The starting design is a helical minibinder of 66 residues, for which modeling finds no settled position on its target, the CRISPR-associated endoribonuclease Cas6 from Bacillota. All structures and binding effects described here are computed, not measured.

Target sequence: MLAKLELKLKCEKELTYQMSSLFHGALMELLPEEYADYLHISSLHPYAQHLECREGNWYWVITGLNKEAVKIIIQDTLWKIEYILIKKHDLKVLIVKKNYMETTYKELMDHFYEDDGKRYIQIHFLSPTAFKQNGRYLFYPDLRCVFQSLMNKYDSATAENTMHDEDTLEQICEHAQVIRYDLKSVSFSLEGVRIPSFIGKITIKLHGTDTMANFVNMLFEFGEYSGVGIKTSLGMGYMKIINEGGRK

Starting design: MTKIERKHQRINELFKELFEIADEEDLIGLKIIYYAYSEDINDDEDDLNQLIEVLEKRLAKKRAEQ

Computed backbone of the complex, before any changes:
Amino acid sequence: MLAKLELKLKCEKELTYQMSSLFHGALMELLPEEYADYLHISSLHPYAQHLECREGNWYWVITGLNKEAVKIIIQDTLWKIEYILIKKHDLKVLIVKKNYMETTYKELMDHFYEDDGKRYIQIHFLSPTAFKQNGRYLFYPDLRCVFQSLMNKYDSATAENTMHDEDTLEQICEHAQVIRYDLKSVSFSLEGVRIPSFIGKITIKLHGTDTMANFVNMLFEFGEYSGVGIKTSLGMGYMKIINEGGRK
Amino acid sequence: MTKIERKHQRINELFKELFEIADEEDLIGLKIIYYAYSEDINDDEDDLNQLIEVLEKRLAKKRAEQ
Repeated sequence: MLAKLELKLKCEKELTYQMSSLFHGALMELLPEEYADYLHISSLHPYAQHLECREGNWYWVITGLNKEAVKIIIQDTLWKIEYILIKKHDLKVLIVKKNYMETTYKELMDHFYEDDGKRYIQIHFLSPTAFKQNGRYLFYPDLRCVFQSLMNKYDSATAENTMHDEDTLEQICEHAQVIRYDLKSVSFSLEGVRIPSFIGKITIKLHGTDTMANFVNMLFEFGEYSGVGIKTSLGMGYMKIINEGGRK
Repeated sequence: MTKIERKHQRINELFKELFEIADEEDLIGLKIIYYAYSEDINDDEDDLNQLIEVLEKRLAKKRAEQ
């Protein structure tokens, strides 16, 4: 199961993208203690969250990547709250509107087979994004890192271990080309620790077979739930598909 | 031990001390930093020095409040 909860926020103080880690902390306090402890120890990241601004309005967006996370984090916890309190920063955030949507991994796969895969895909990295490579941060959208991250997150969320495949990764990398970008370097602040990151947009052209294009499109659709790169549960790596350049 | 390994050891020592003295208000931020560190181990010396500085500053501030 995949689900997304969007919470429209109202706050007297100015919100920023950097506050997503504070919201993560507030979430951990709201969850059942045993489940919050499980999340801290687990290598699995069954959810993602970030803050985003739309036309001057702030939203807290939370996604669940499996049934348990959707039930505990979204349905039993966040769906029921009317405000978020962050005492350390004297921040009271009212929730003025809630939007909930859900889908299944089966529907994601069926949608993939039913649609003609787009050959021109624009990705918007809406929150600070980075990858980890050779013990260092990589803060630009290297397509191998993007694809590997999405494949690994898919396998982690489904526990199937079938998505990641080095031959498939090599083939999609050979046939995916960034043809346009509008990116900038930013820092993501995590309780005073700075992480070099990027935000912005890329446009990708897919040269390979229709099957390969469909697969890449499916990975990006999944990416709208999982996010991409490191620390997606802390507010990094949120991505959206914003242009649907077609083959028609 | 390598220079990088000594920095990781120092970081873990700082976390241990901070968790022992943290009050409820400190604990959320400290868990966030710890989670971020543990999830993606970084071997860049400058990044490790930054983390050490952040943790040492938090520890010094907390001890001054006693």

Each mutant is built from, and compared with, the best design so far, called the reference.

According to the model, N42T likely has little effect on binding. With either side chain at this loop position the binder lacks a reliable placement, so there are no contacts to compare. The start remains the reference.

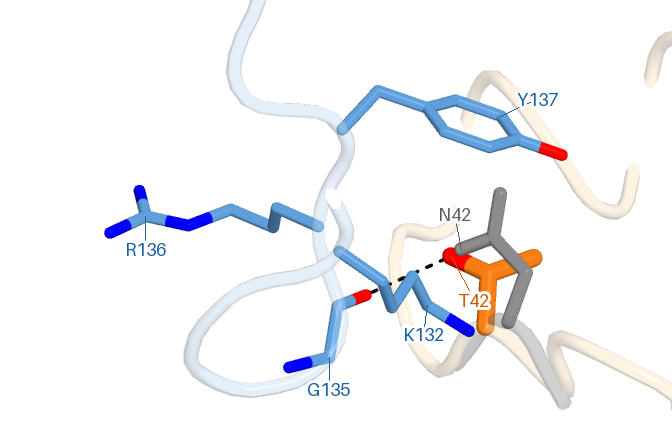
N42T, with the old side chain in gray, the new one in orange, and target residues Lys132, Gly135, Arg136 and Tyr137 in blue. Each close-up shows one of several predicted models, with close polar atoms joined by dashes; the text follows the consensus of the predictions, so the two can differ.

D47Y, in helix 3, is predicted to strengthen binding. The binder now takes a defined position, with Tyr47 lying against the target's Tyr137 and Val193. An aromatic ring presumably suits this largely nonpolar patch better than a carboxylate, which is costly to strip of water. This mutant becomes the reference.

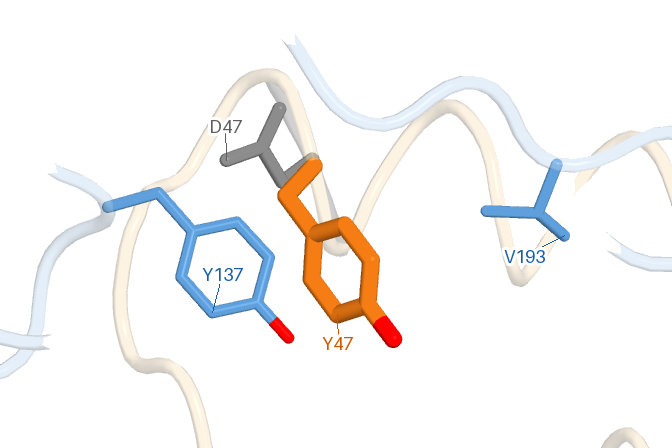
D47Y beside target residues Tyr137 and Val193.

Modeling suggests that with A36G, in helix 2, the binder gains affinity. Both residues make a backbone hydrogen bond to target Lys231, but nearby binder Asp40 adds packing and a backbone hydrogen bond with target Tyr137. Removing the methyl group may, in this context, let the adjoining loop settle differently. Gly36 is carried forward.

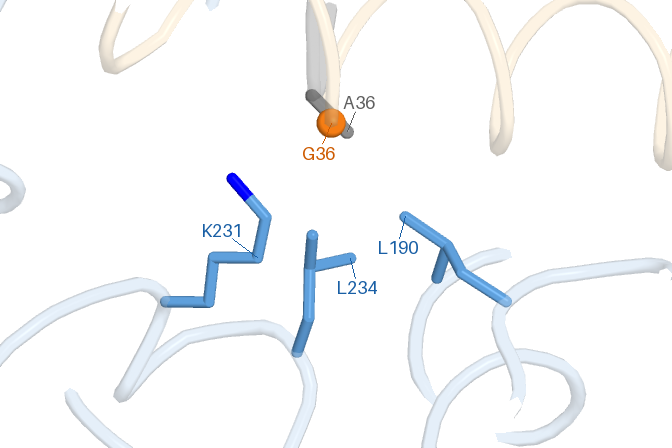
A36G with target residues Leu190, Lys231 and Leu234.

For the loop mutation D40N, predicted affinity is sharply down. In the reference, Asp40 forms a salt bridge with target Lys231, hydrogen bonds to Tyr137, and rests against both Tyr137 and Ile230. Asparagine is similar in shape but neutral, and the mutant cannot be placed reliably, which suggests that the charge matters.

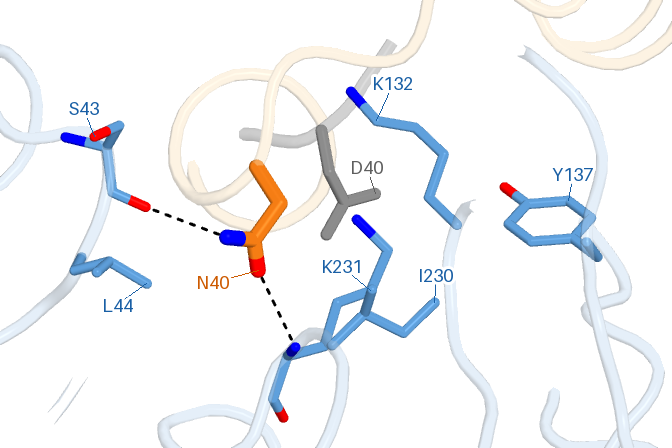
D40N among target residues including Tyr137, Ile230 and Lys231.

The mutation D44Q makes the binder's computed hold on the target much looser. Asp44, in the same loop, lies against target Arg136, whereas glutamine yields no dependable complex. Lost attraction to the positive arginine is a plausible cause, and the aspartate stays.

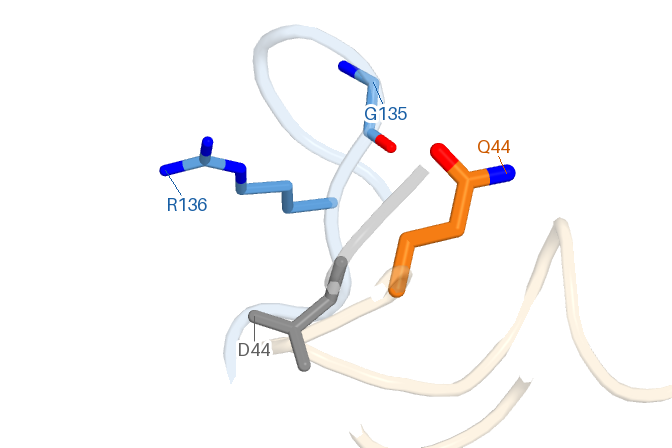
D44Q, superimposed on the reference pose, with target residues Gly135 and Arg136.

By the model's account, D40L likely diminishes binding severely. Leucine could offer nonpolar contact to target Ile230, but its side chain forms neither salt bridges nor hydrogen bonds, and no clear binding mode survives. As with asparagine, the missing carboxylate is the likely explanation.

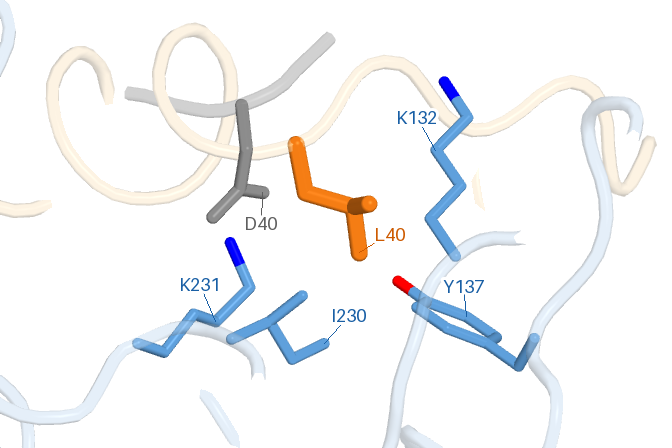
D40L with target residues Lys132, Tyr137, Ile230 and Lys231.

Together, I33L and N42T strengthen predicted binding. In helix 2, Leu33 keeps isoleucine's contact with target Glu191 but gives up Val193. Thr42 lies against target Tyr137, as asparagine does, and adds a hydrogen bond to the Gly135 backbone. Elsewhere in the loop, binder Glu39 gains a hydrogen bond to target Ser233, and contacts with target Tyr137 pass from binder Asp40 to Asp44. N42T alone made little difference in the starting background, but neither mutation is isolated in this one. Both enter the reference.

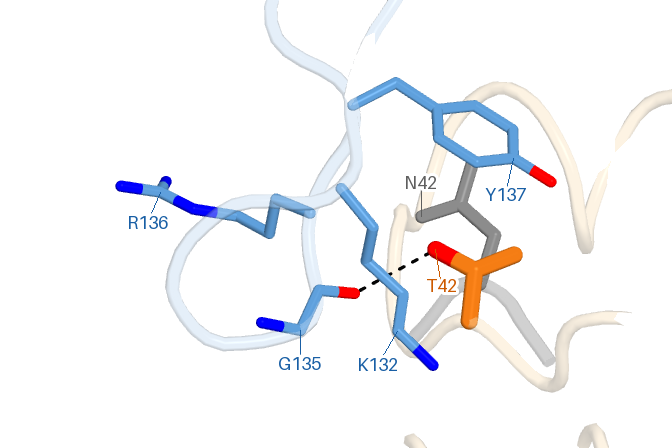
N42T in the I33L/N42T mutant, with target residues Lys132, Gly135, Arg136 and Tyr137.

With I32K and Y47E, modeling suggests that the binder loses much of its affinity. Ile32, in helix 2, normally touches target Ser21, Leu190 and Glu191, while Tyr47 covers target Tyr137, Val193 and Ile195. The mutant has no trustworthy placement. Charges probably suit these packing sites poorly, although the blame cannot be divided.

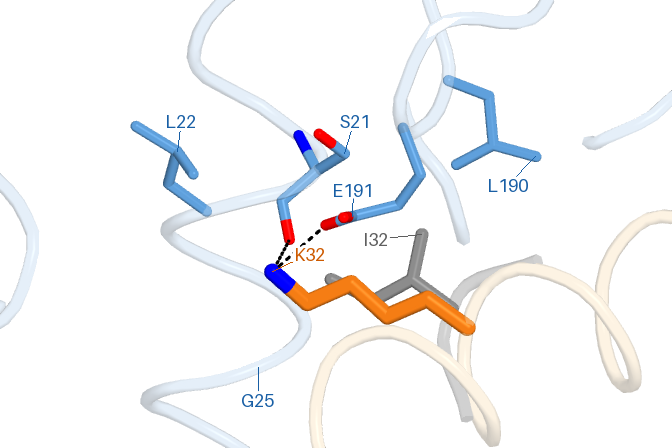
I32K with target residues Ser21, Leu22, Gly25, Leu190 and Glu191.

For G36A with T42S, predicted affinity is essentially flat. Ala36 preserves the backbone bond to target Lys231, and Ser42 reproduces threonine's contacts with target Gly135 and Tyr137, though binder Ile32 loses touch with target Leu190. Glycine's earlier advantage may depend on context, or the two mutations may offset each other. The reference keeps Gly36 and Thr42.

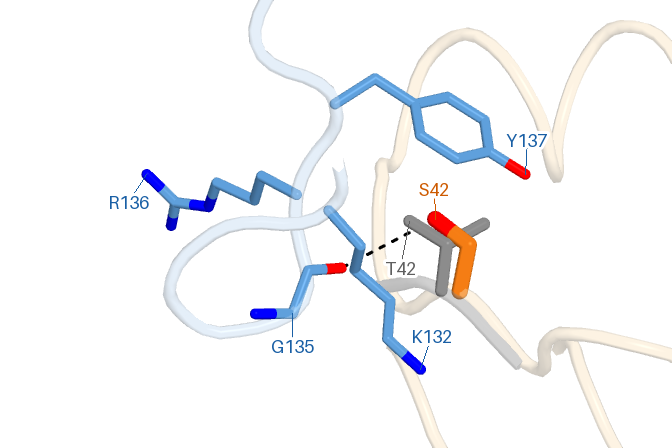
T42S with target residues Lys132, Gly135, Arg136 and Tyr137.

Combining E39K with L51A leaves the modeled hold far looser. In the reference, loop residue Glu39 touches target His45 and hydrogen bonds to Ser233 and the Lys231 backbone, while Leu51 of helix 3 meets target Val193. The mutant finds no definite position. A positive charge near the target lysine, reduced nonpolar packing, or both could be responsible.

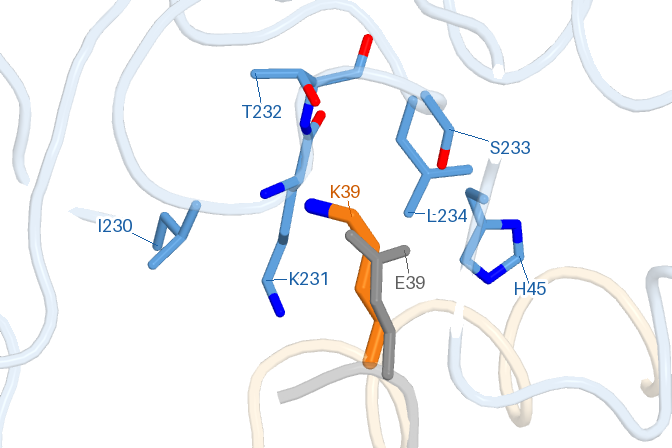
E39K, superimposed on the reference pose, with target residues including His45, Lys231 and Ser233.

From what the model says, L33R with Q50V likely diminishes binding greatly. Leu33 contacts target Glu191, and Gln50, in helix 3, touches target Val193 and hydrogen bonds to the Arg194 backbone. No convincing complex emerges for the mutant. Valine's side chain cannot make that bond, and arginine may fit poorly despite the nearby glutamate, but the effects are not separated.

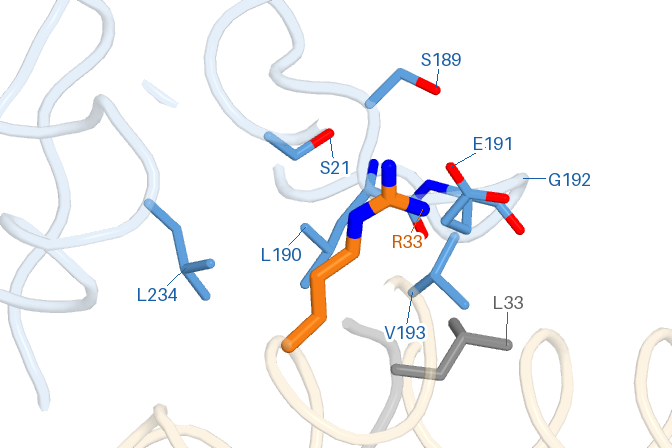
L33R, superimposed on the reference pose, with target residues including Leu190, Glu191 and Val193.

I41E leaves predicted binding about unchanged. Ile41, in the loop, bonds to target Lys132 through its backbone, whereas glutamate only grazes that lysine and forms no salt bridge. Binder Tyr35 loses a hydrogen bond to target His40, perhaps balanced by binder Ile32 reaching target Gly25 and binder Asp40 regaining target Tyr137. The mutation is not kept.

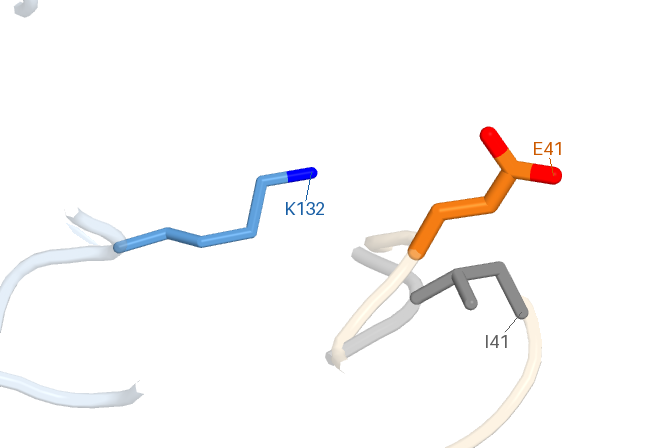
I41E beside target residue Lys132.

Upon I28F and I41P, modeling suggests, the binder gains affinity. In helix 2, Ile28 reaches only target Glu29, while the larger Phe28 also covers Leu22, Gly25 and Ile86. Pro41 retains the backbone bond to target Lys132 and adds contact with Ser43. Binder Glu39 rearranges its hydrogen bonds to include target Thr232, and binder Ile32 meets target Gly25, although binder Tyr35 loses its bond to target His40 and binder Val54 leaves target Val193. Broader nonpolar burial and a stiffer loop may each contribute, and both mutations are carried forward.

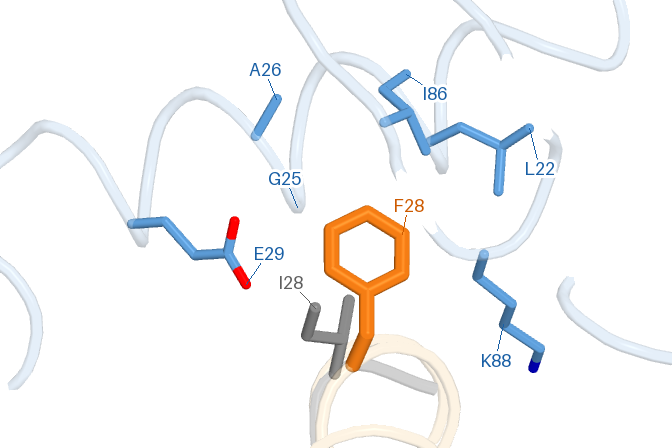
I28F with target residues including Leu22, Gly25, Glu29 and Ile86.

For E39T, computed affinity stays roughly level. Threonine keeps the packing against target His45 and Lys231 and the backbone bond to Lys231, but drops the hydrogen bonds to Thr232 and Ser233. The loop also loses contact with target Ser43, while binder Val54 regains target Val193. Glutamate's extra bonds thus appear dispensable, though the reference stands.

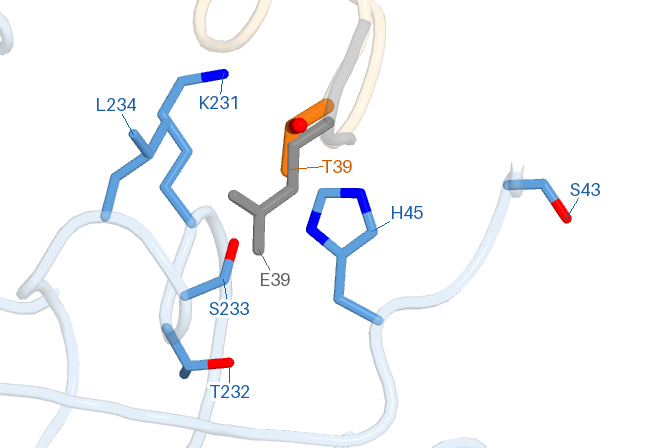
E39T with target residues including His45, Lys231, Thr232 and Ser233.

Pairing E39K with Q50H makes the predicted hold much looser. The mutant has no reliable placement, so neither Glu39's network around target Lys231 nor Gln50's bond to target Arg194 has a visible replacement. Since threonine is tolerated at position 39 and both lysine-bearing mutants fare badly, charge repulsion is a reasonable suspect, but E39K is never tested alone.

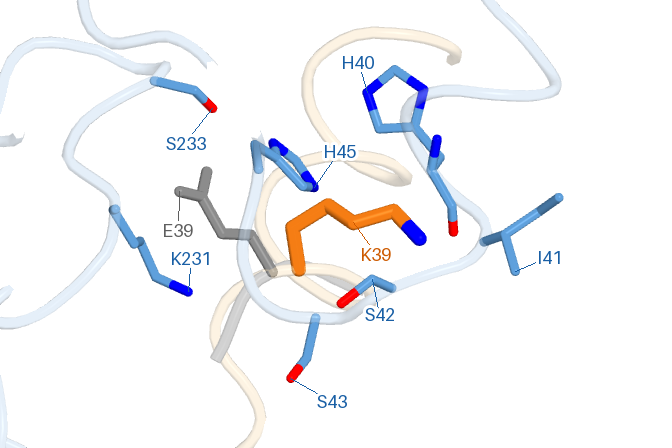
E39K in the E39K/Q50H mutant, superimposed on the reference pose, with target residues including His40, His45, Lys231 and Ser233.

The best design overall carries I28F, I33L, A36G, I41P, N42T and D47Y. It is predicted to bind far better than the start, through a confidently modeled interface.

Final design: MTKIERKHQRINELFKELFEIADEEDLFGLKILYYGYSEDPTDDEDYLNQLIEVLEKRLAKKRAEQ

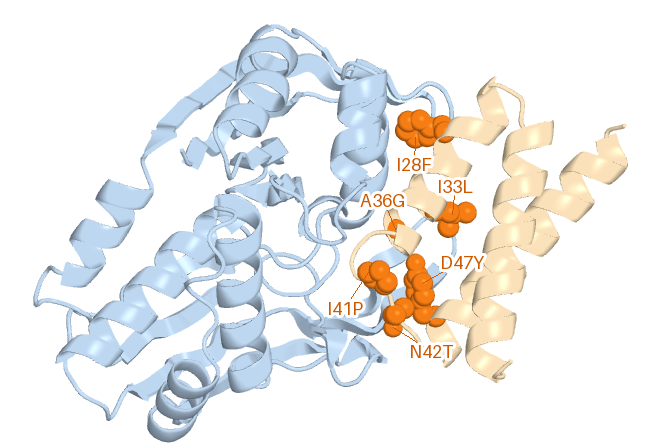
The final complex, with the target in pale blue, the binder in pale orange, and side chains that differ from the start as orange spheres.

The predictions favor a binder with two nonpolar helical faces flanking an acidic loop. On helix 3, an aromatic residue at 47 covers target Tyr137, Val193 and Ile195, supported by Gln50 and Leu51. On helix 2, bulky hydrophobic residues at 28 and 32 meet the target surface around Leu22 and Gly25, with leucine at 33 and a small residue at 36. In the loop, the predictions favor a small hydroxyl side chain at 42 and aspartates at 40 and 44, near target Lys231 and Arg136, although the final model shows Asp40 bonding to the lysine's backbone rather than forming a salt bridge. Positions 39 and 41 allow some variation. The clearest thing to avoid is neutralizing either aspartate. On the evidence of double mutants only, charges at 32, 33 and 47, lysine at 39, replacing Gln50 and shortening Leu51 are also suspect.